User: What chemical problem does this site on adenylosuccinate lyase pose for a minibinder?

Expert: Its helices and loops mix greasy and aromatic side chains with charged ones, so a binder must cover hydrophobic surface without burying a charge that has no partner. All structures and binding outcomes here come from computation, not from experiment.

User: These are the sequences.

Target: MPPPRTLSPGWGPRTARAAAALATNELRVAYALHPVRLLTELRAPEAVPALITTLRRRLRPHDPYRRVALACVEGLGELGDPRAEPVLGDALAHPALAEAAVRALARIPRPR

Starting 63-residue binder: PSLIAELIRAIIADFKDMQREVRRYRESGEFDDDPEGLGHISLEALEELDEIFEEMLRRYERA

Predicted structure:
């Protein structure tokens, strides 16, 4: 079962755009958790920007949404896009995220 | 059940939960000045998003 590769064209992009809107929402941030994971699994073109945006917000002082932040760190590592390197570097300073950020950074190709 | 299908089901469940909370708020008659409050959430928009994810789930499970 090759799930992301078998989705029909047309409505897959609509789903990815909807998931990105939810992943970046500030109204009910806890509801971003599953959309973040879905964008990662789909490898949607919206995923990297959406996860970066969301993770950056979750790094604000006293942000309580640690599960969402962790899912962003893990997803960015899975996606492997160098655009995530700065925000993953920032995540190293957060004790709840640091180990995951190290693992995610190890999965991102370094520039030559 | 695939991880993608599980995630879509979880998203749909979150939408239904939010719809219930918005409906309960509107039935209460309370005014909410908070721009991030429940009074500013469009039920129509939530229902549209729910339809997108339910259709994706139906197609994914048939494939």
């Amino acid at each position: 079962m090759p799930p992301p590769r078998t989705l029909s064209p047309g409505w897959g992009p609509r789903t990815a755009r909807a998931a990105a809107a939810l992943a970046t929402n500030e109204l009910r941030v806890a509801y971003a958790l599953h959309p973040v994971r879905l964008l990662t699994e789909l490898r949607a073109p919206e995923a990297v920007p959406a996860l970066i945006t969301t993770l950056r917000r979750r790094l604000r002082p006293h942000d309580p949404y640690r599960r969402v932040a962790l899912a962003c760190v893990e997803g960015l590592g899975e996606l492997g896009d160098p655009r995530a390197e700065p925000v993953l570097g920032d995540a190293l300073a957060h004790p709840a995220l640091a180990e995951a950020a190290v693992r995610a950074l190890a999965r991102i190709p370094r520039p030559r | 059940p695939s991880l993608i299908a599980e995630l879509i089901r979880a998203i749909i469940a979150d939408f239904k939960d939010m719809q219930r909370e918005v409906r309960r708020y509107r039935e209460s008659g309370e005014f909410d000045d908070d721009p991030e409050g429940l009074g500013h959430i469009s039920l129509e928009a939530l229902e549209e998003l729910d339809e997108i994810f339910e259709e994706m789930l139906r197609r994914y499970e048939r494939a």

What does I4F/L49T/F53N do in round one?

Expert: Binder I4 is in helix 1, and L49 and F53 are in helix 2, but the starting design has no reliable placement on the target. The variant ranks worse. It cannot be placed reliably either, so contacts offer no explanation. The start remains the parent sequence, the best so far, on which each round builds.

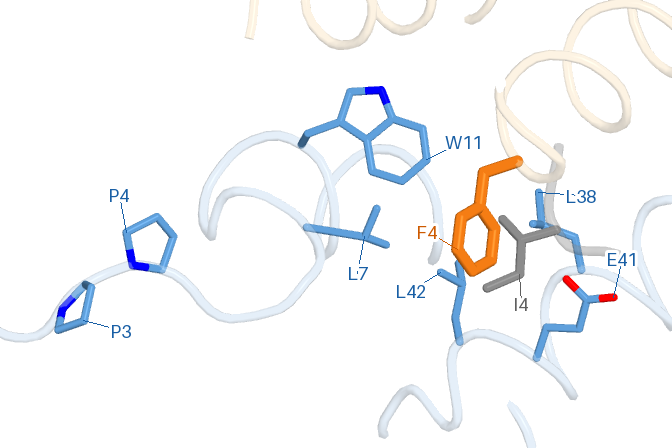
I4F near target W11, L38 and L42, with the old side chain gray, the new one orange and target residues blue. Dashes in these pictures mark polar contacts in a single prediction; some don't hold up in repeat predictions, and the text doesn't count them.

User: What about L3R/M18Q in helix 1, with D34V in the loop?

Expert: Their original contacts are likewise unknown. Predicted binding is improved, and all three are kept. The binder now settles into place: R3 forms a salt bridge with target E41, while Q18 hydrogen-bonds to target R28 and rests against Y31. V34 has no lasting partner. The polar pairings may help orient helix 1, though no single mutation can be credited.

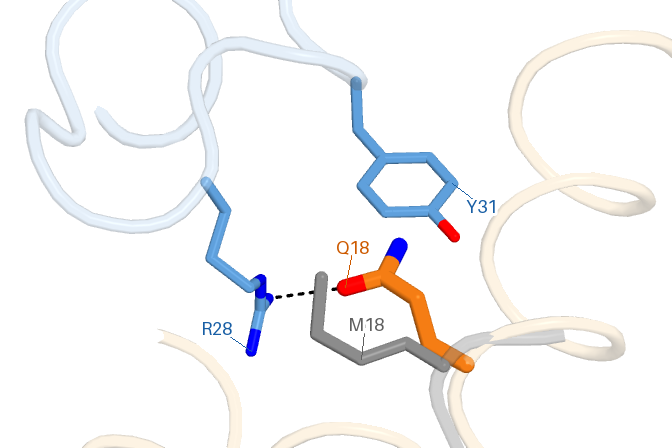
M18Q beside target R28 and Y31.

User: And F15Y/E21D, both in helix 1?

Expert: F15 lies against target L22, and E21 grazes Y31. The pair ranks worse and is dropped. Y15 still meets L22, D21 loses touch, and binder I4 leaves target L42. A hydroxyl may suit this greasy spot poorly, but either mutation could be responsible.

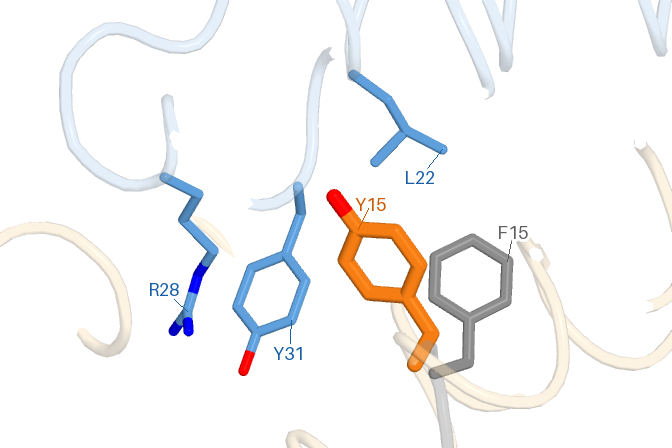
F15Y near target L22, R28 and Y31.

User: How does F53L/Y60I fare in helix 2?

Expert: F53 covers target A18 and L22, while Y60 has no stable contact at this stage. Predicted binding is weaker. Neither replacement holds the target, and the binder shifts. Leucine may be too small to fill the space beside the little alanine.

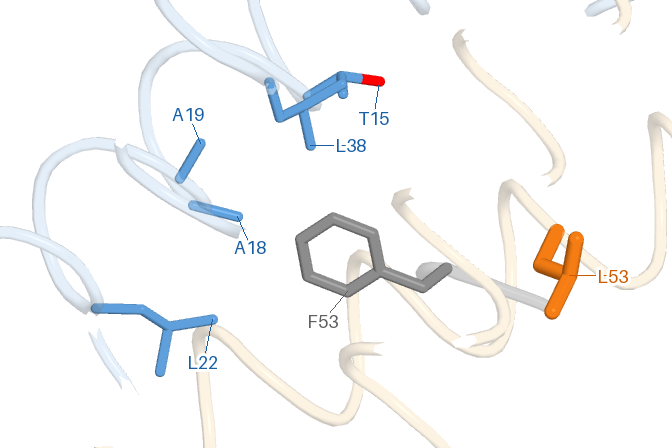
F53L near target A18, A19 and L22.

User: What happens with I52E?

Expert: I52, in helix 2, only brushes target R14. This mutation is predicted to boost binding and joins the parent sequence. E52 makes a salt bridge with R14, probably turning a marginal hydrophobic contact into a useful charge pair.

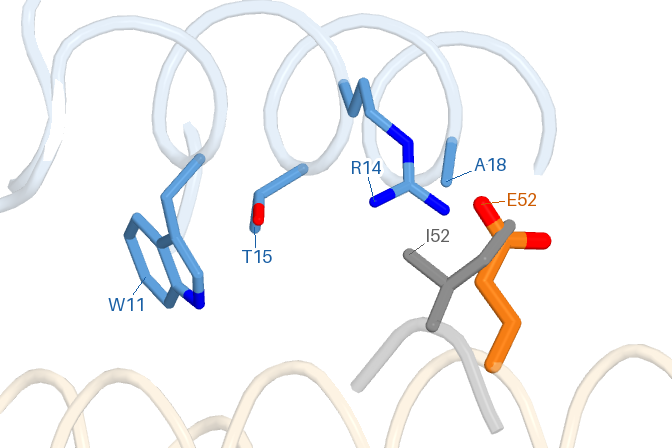
I52E with target W11, R14, T15 and A18.

User: And M56L/R59E, farther along that helix?

Expert: M56 sits against target W11, R14 and T15. R59 touches W11, its positive charge close to R14. The pair ranks far better and is carried forward. L56 keeps those neighbors and adds a backbone hydrogen bond to W11, E59 forms a salt bridge with R14, and binder A63 reaches target T6 and L7. Replacing repulsion with attraction likely helps, though leucine may contribute too.

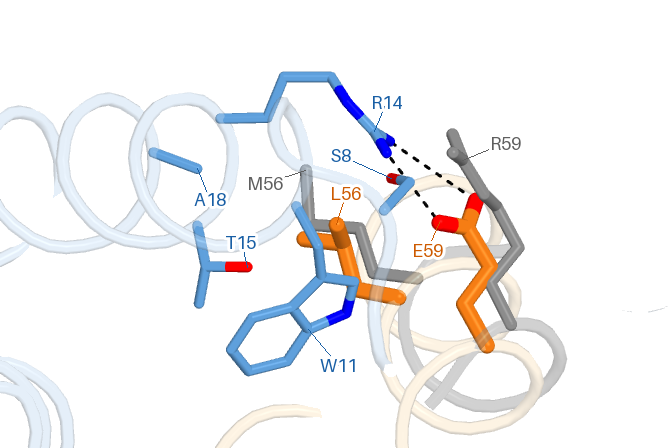
M56L/R59E around target W11, R14 and T15.

User: What does G39D do?

Expert: G39 is a loop residue with no regular target partner. Predicted binding is unchanged, so glycine stays. Aspartate finds no partner either.

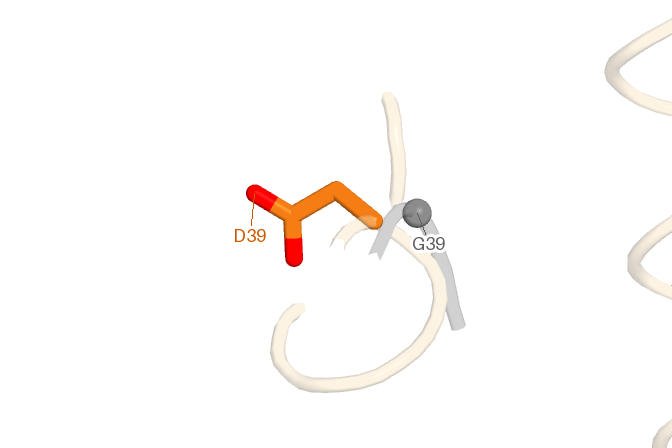
G39D, with no target residue near enough to draw.

User: And the charge reversal E6R?

Expert: E6, in helix 1, makes no lasting contact. The variant ranks about level and is not adopted. R6 also stays clear of the target, so charge seems to matter little here.

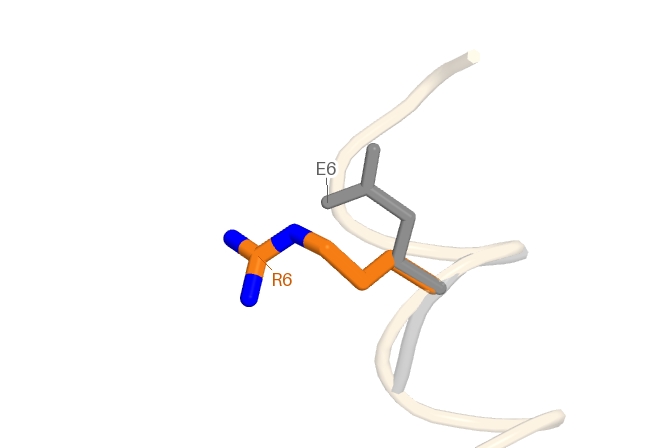
E6R, with no target residue within drawing range.

User: What about F15R/F53I/L56I?

Expert: Both phenylalanines touch target L22, F53 also covers A18, and L56 meets W11, R14 and T15. Predicted binding is reduced. I56 preserves its contacts and R15 still reaches L22, but I53 only skims L22 and loses A18. Thinner packing and a charge beside leucine are both plausible costs.

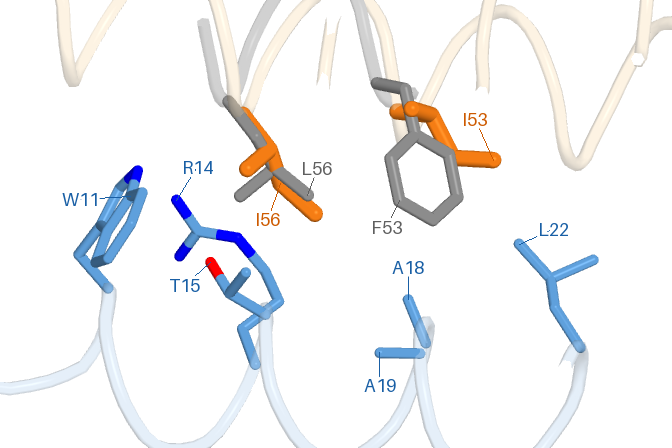
L56I and F53I near target W11, T15, A18 and L22.

User: How about E36S/L56A/E59Y?

Expert: Loop residue E36 hydrogen-bonds to target Y65 and the backbone of A30. L56 and E59 both engage W11 and R14. This set ranks worse. S36 loses its partners, A56 hardly reaches W11 and T15, and Y59 gives up the salt bridge, merely grazing target L7. The cost could come from any of these losses.

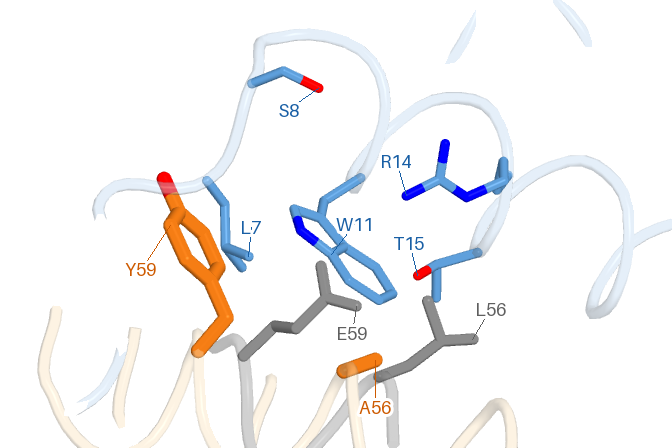
E59Y and L56A near target L7, W11, R14 and T15.

User: What if Q18M restores the original methionine?

Expert: Q18 hydrogen-bonds to target R28 and lies against Y31. Predicted binding is about the same, and glutamine stays. M18 keeps only the Y31 contact, so the hydrogen bond appears dispensable. The earlier gain may therefore owe more to L3R or D34V.

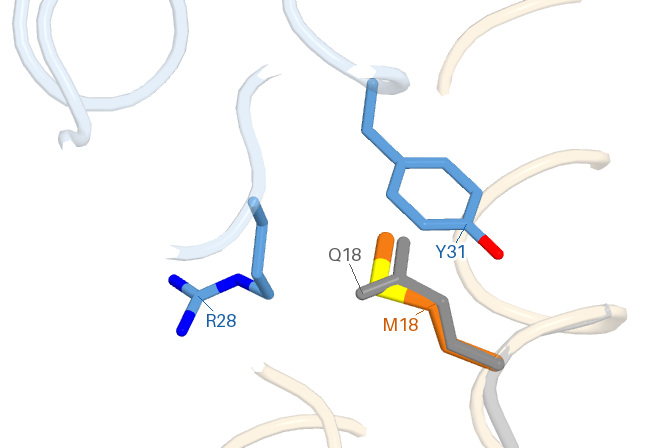
Q18M beside target R28 and Y31.

User: And D17E/E36N?

Expert: D17, in helix 1, has no stable partner, while E36 bonds to target A30 and Y65. Predicted binding is stronger, and both enter the parent sequence. E17 lightly touches Y31, and N36 nestles against A30 and Y31 without the old hydrogen bonds. A neutral amide may be easier to bury there, but the contacts do not clearly explain the gain.

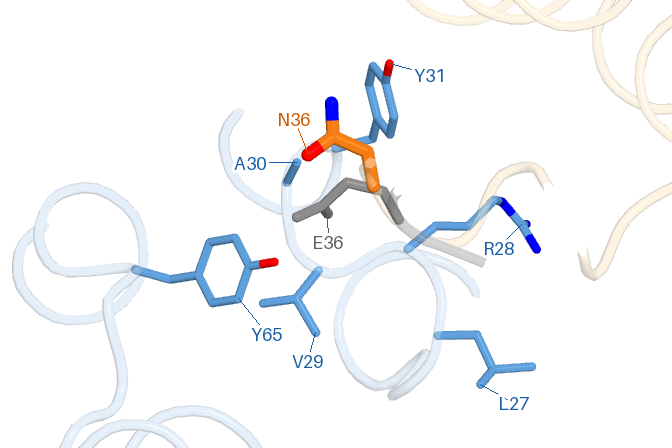
E36N near target A30, Y31 and Y65.

User: What does F53K/L56Y do?

Expert: F53 covers target A18 and L22. L56 touches R14 and T15, with its backbone bonded to W11. The pair ranks far worse. The binder shifts, both new residues meet only W11, and N36 loses A30 and Y31. A charge on the hydrophobic patch and a larger ring at 56 may together unseat helix 2.

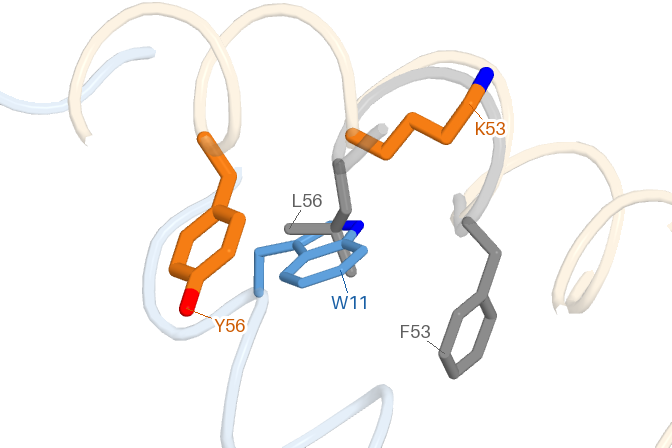
L56Y/F53K near target W11, with the old binder overlaid on the new pose.

User: What about D14N/A63L?

Expert: D14, in helix 1, hydrogen-bonds to target H34 and touches Y31. A63, at the binder's end, tucks against target T6 and L7. These mutations are predicted to diminish binding. N14 keeps Y31 but loses the hydrogen bond, and L63 loses both neighbors. Histidine may prefer the carboxylate, or leucine may be too large.

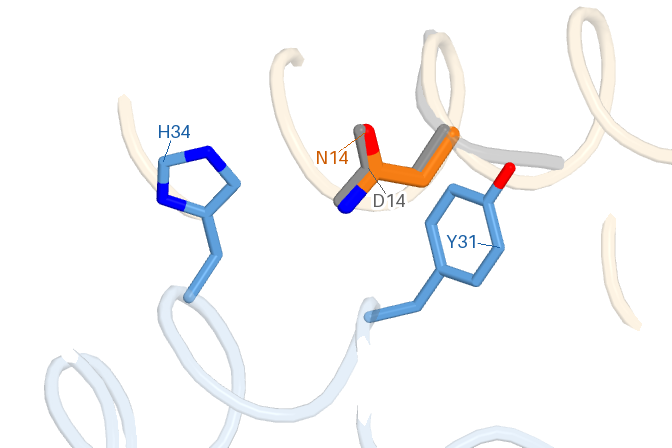
D14N beside target Y31 and H34.

User: And K16P/L38D?

Expert: K16, in helix 1, has no regular partner, and binder L38, in the loop, brushes target R28 and Y31. The variant ranks worse. P16 holds nothing and D38 just skims target E26, while D14 loses its bond to H34 and N36 its packing. Proline could distort the helix, and aspartate brings like charges together.

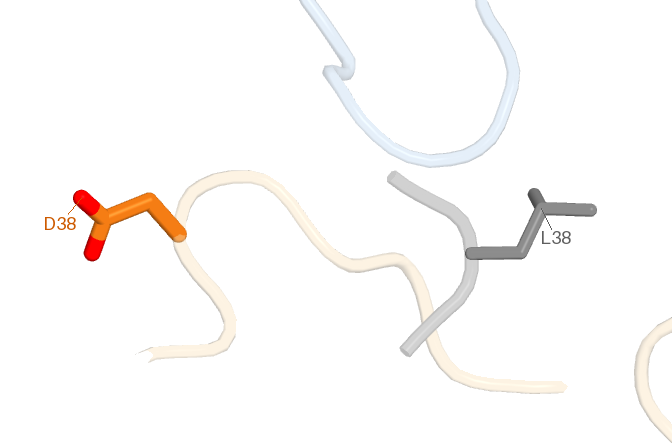
L38D, with the old binder overlaid on the new pose and no target residue near enough to draw.

User: How does Q18F fare?

Expert: Q18 still bonds to target R28 and rests on Y31. Predicted binding is far weaker. F18 touches both, but binder N36 loses A30 and Y31, and binder H40 loses L27. Since methionine is tolerated, the likely trouble is a rigid, bulky ring displacing the binder's loop, rather than the missing hydrogen bond.

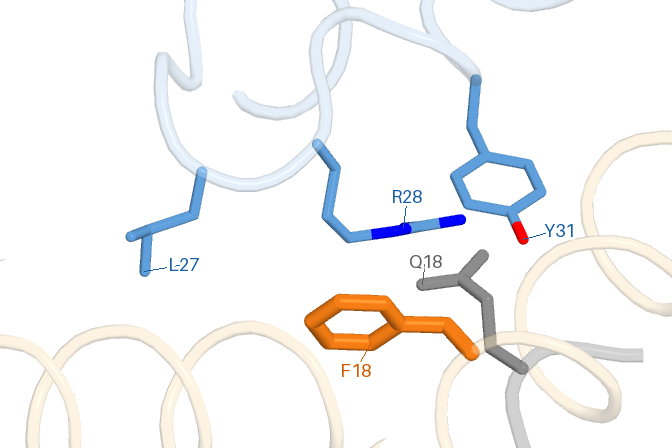
Q18F among target L27, R28 and Y31.

User: What about I11V/A63K?

Expert: I11, in helix 1, fits against target H34, P35 and L38, and A63 against T6 and L7. Predicted binding is reduced. V11 no longer reaches L38, nor does binder I4, and K63 scarcely touches T6. Valine may be too short, or lysine too long for its spot.

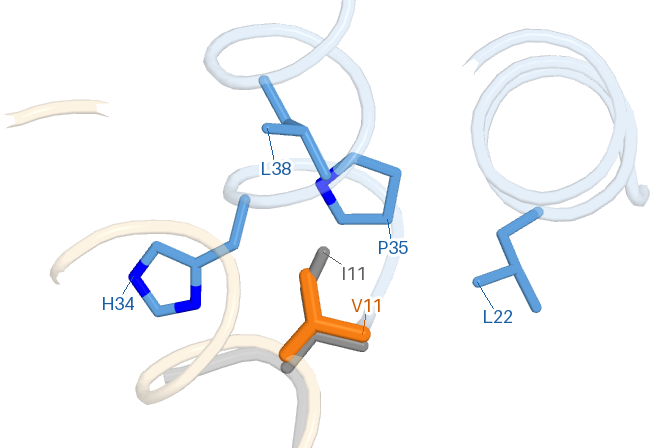
I11V near target H34, P35 and L38.

User: And F53N alone?

Expert: F53 spans target A18 and L22. The mutation ranks far worse. N53 loses A18 and only grazes L22. This single change suggests that the patch needs a large hydrophobic cover, consistent with the setbacks in the rounds carrying leucine, isoleucine or lysine here.

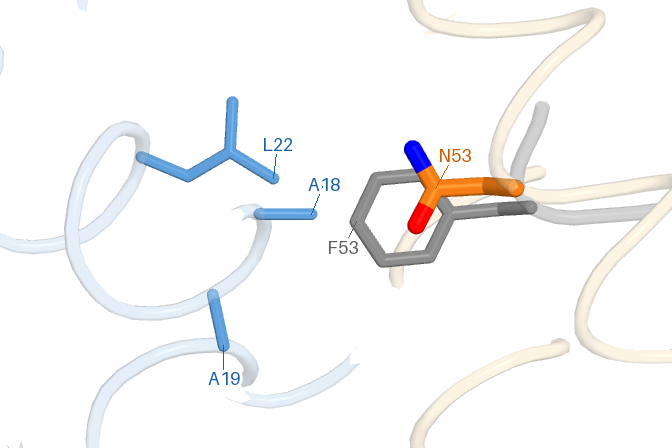
F53N near target A18, A19 and L22.

User: Which design is best overall?

Expert: The one carrying L3R/D17E/M18Q/D34V/E36N/I52E/M56L/R59E. It ranks far better than the start, and its interface is confidently predicted.

Final binder: PSRIAELIRAIIADFKEQQREVRRYRESGEFDDVPNGLGHISLEALEELDEEFEELLREYERA

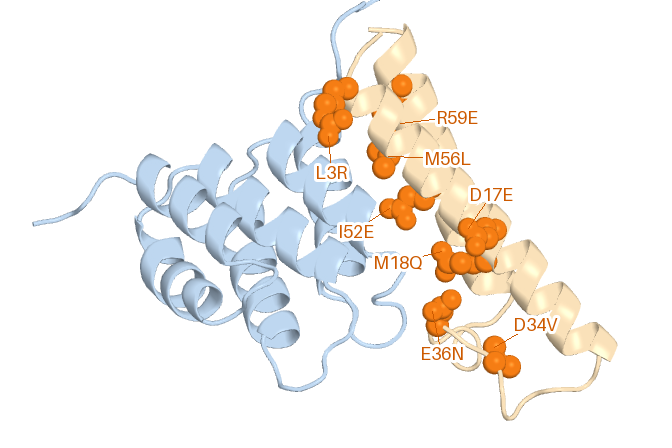
The final complex, with the target pale blue, the binder pale orange and side chains that differ from the start as orange spheres.

User: So what does this target want from a binder?

Expert: The predictions favor hydrophobic packing edged by complementary charges. On helix 2, they favor F53 over target A18 and L22, leucine at 56 by W11, R14 and T15, and acidic residues at 52 and 59 near R14, although the E52 salt bridge is not evident in the final model. Y60 meets target L7 and W11, and a small A63 fits against T6 and L7.

On helix 1, binder I4, L7, I8 and I11 surround target L38, and F15 covers L22. R3 pairs with target E41, and D14 with H34. Position 18 suits a flexible glutamine or methionine against Y31, leaving room for loop residues N36, H40 and I41 along target L27 to Y31.

The clearest things to avoid are a small polar residue at 53 and a bulky ring at 18. Rounds with several mutations also argue, less firmly, against positive charge near target R14, smaller side chains at 11 or 56, larger ones at 63, and proline within helix 1.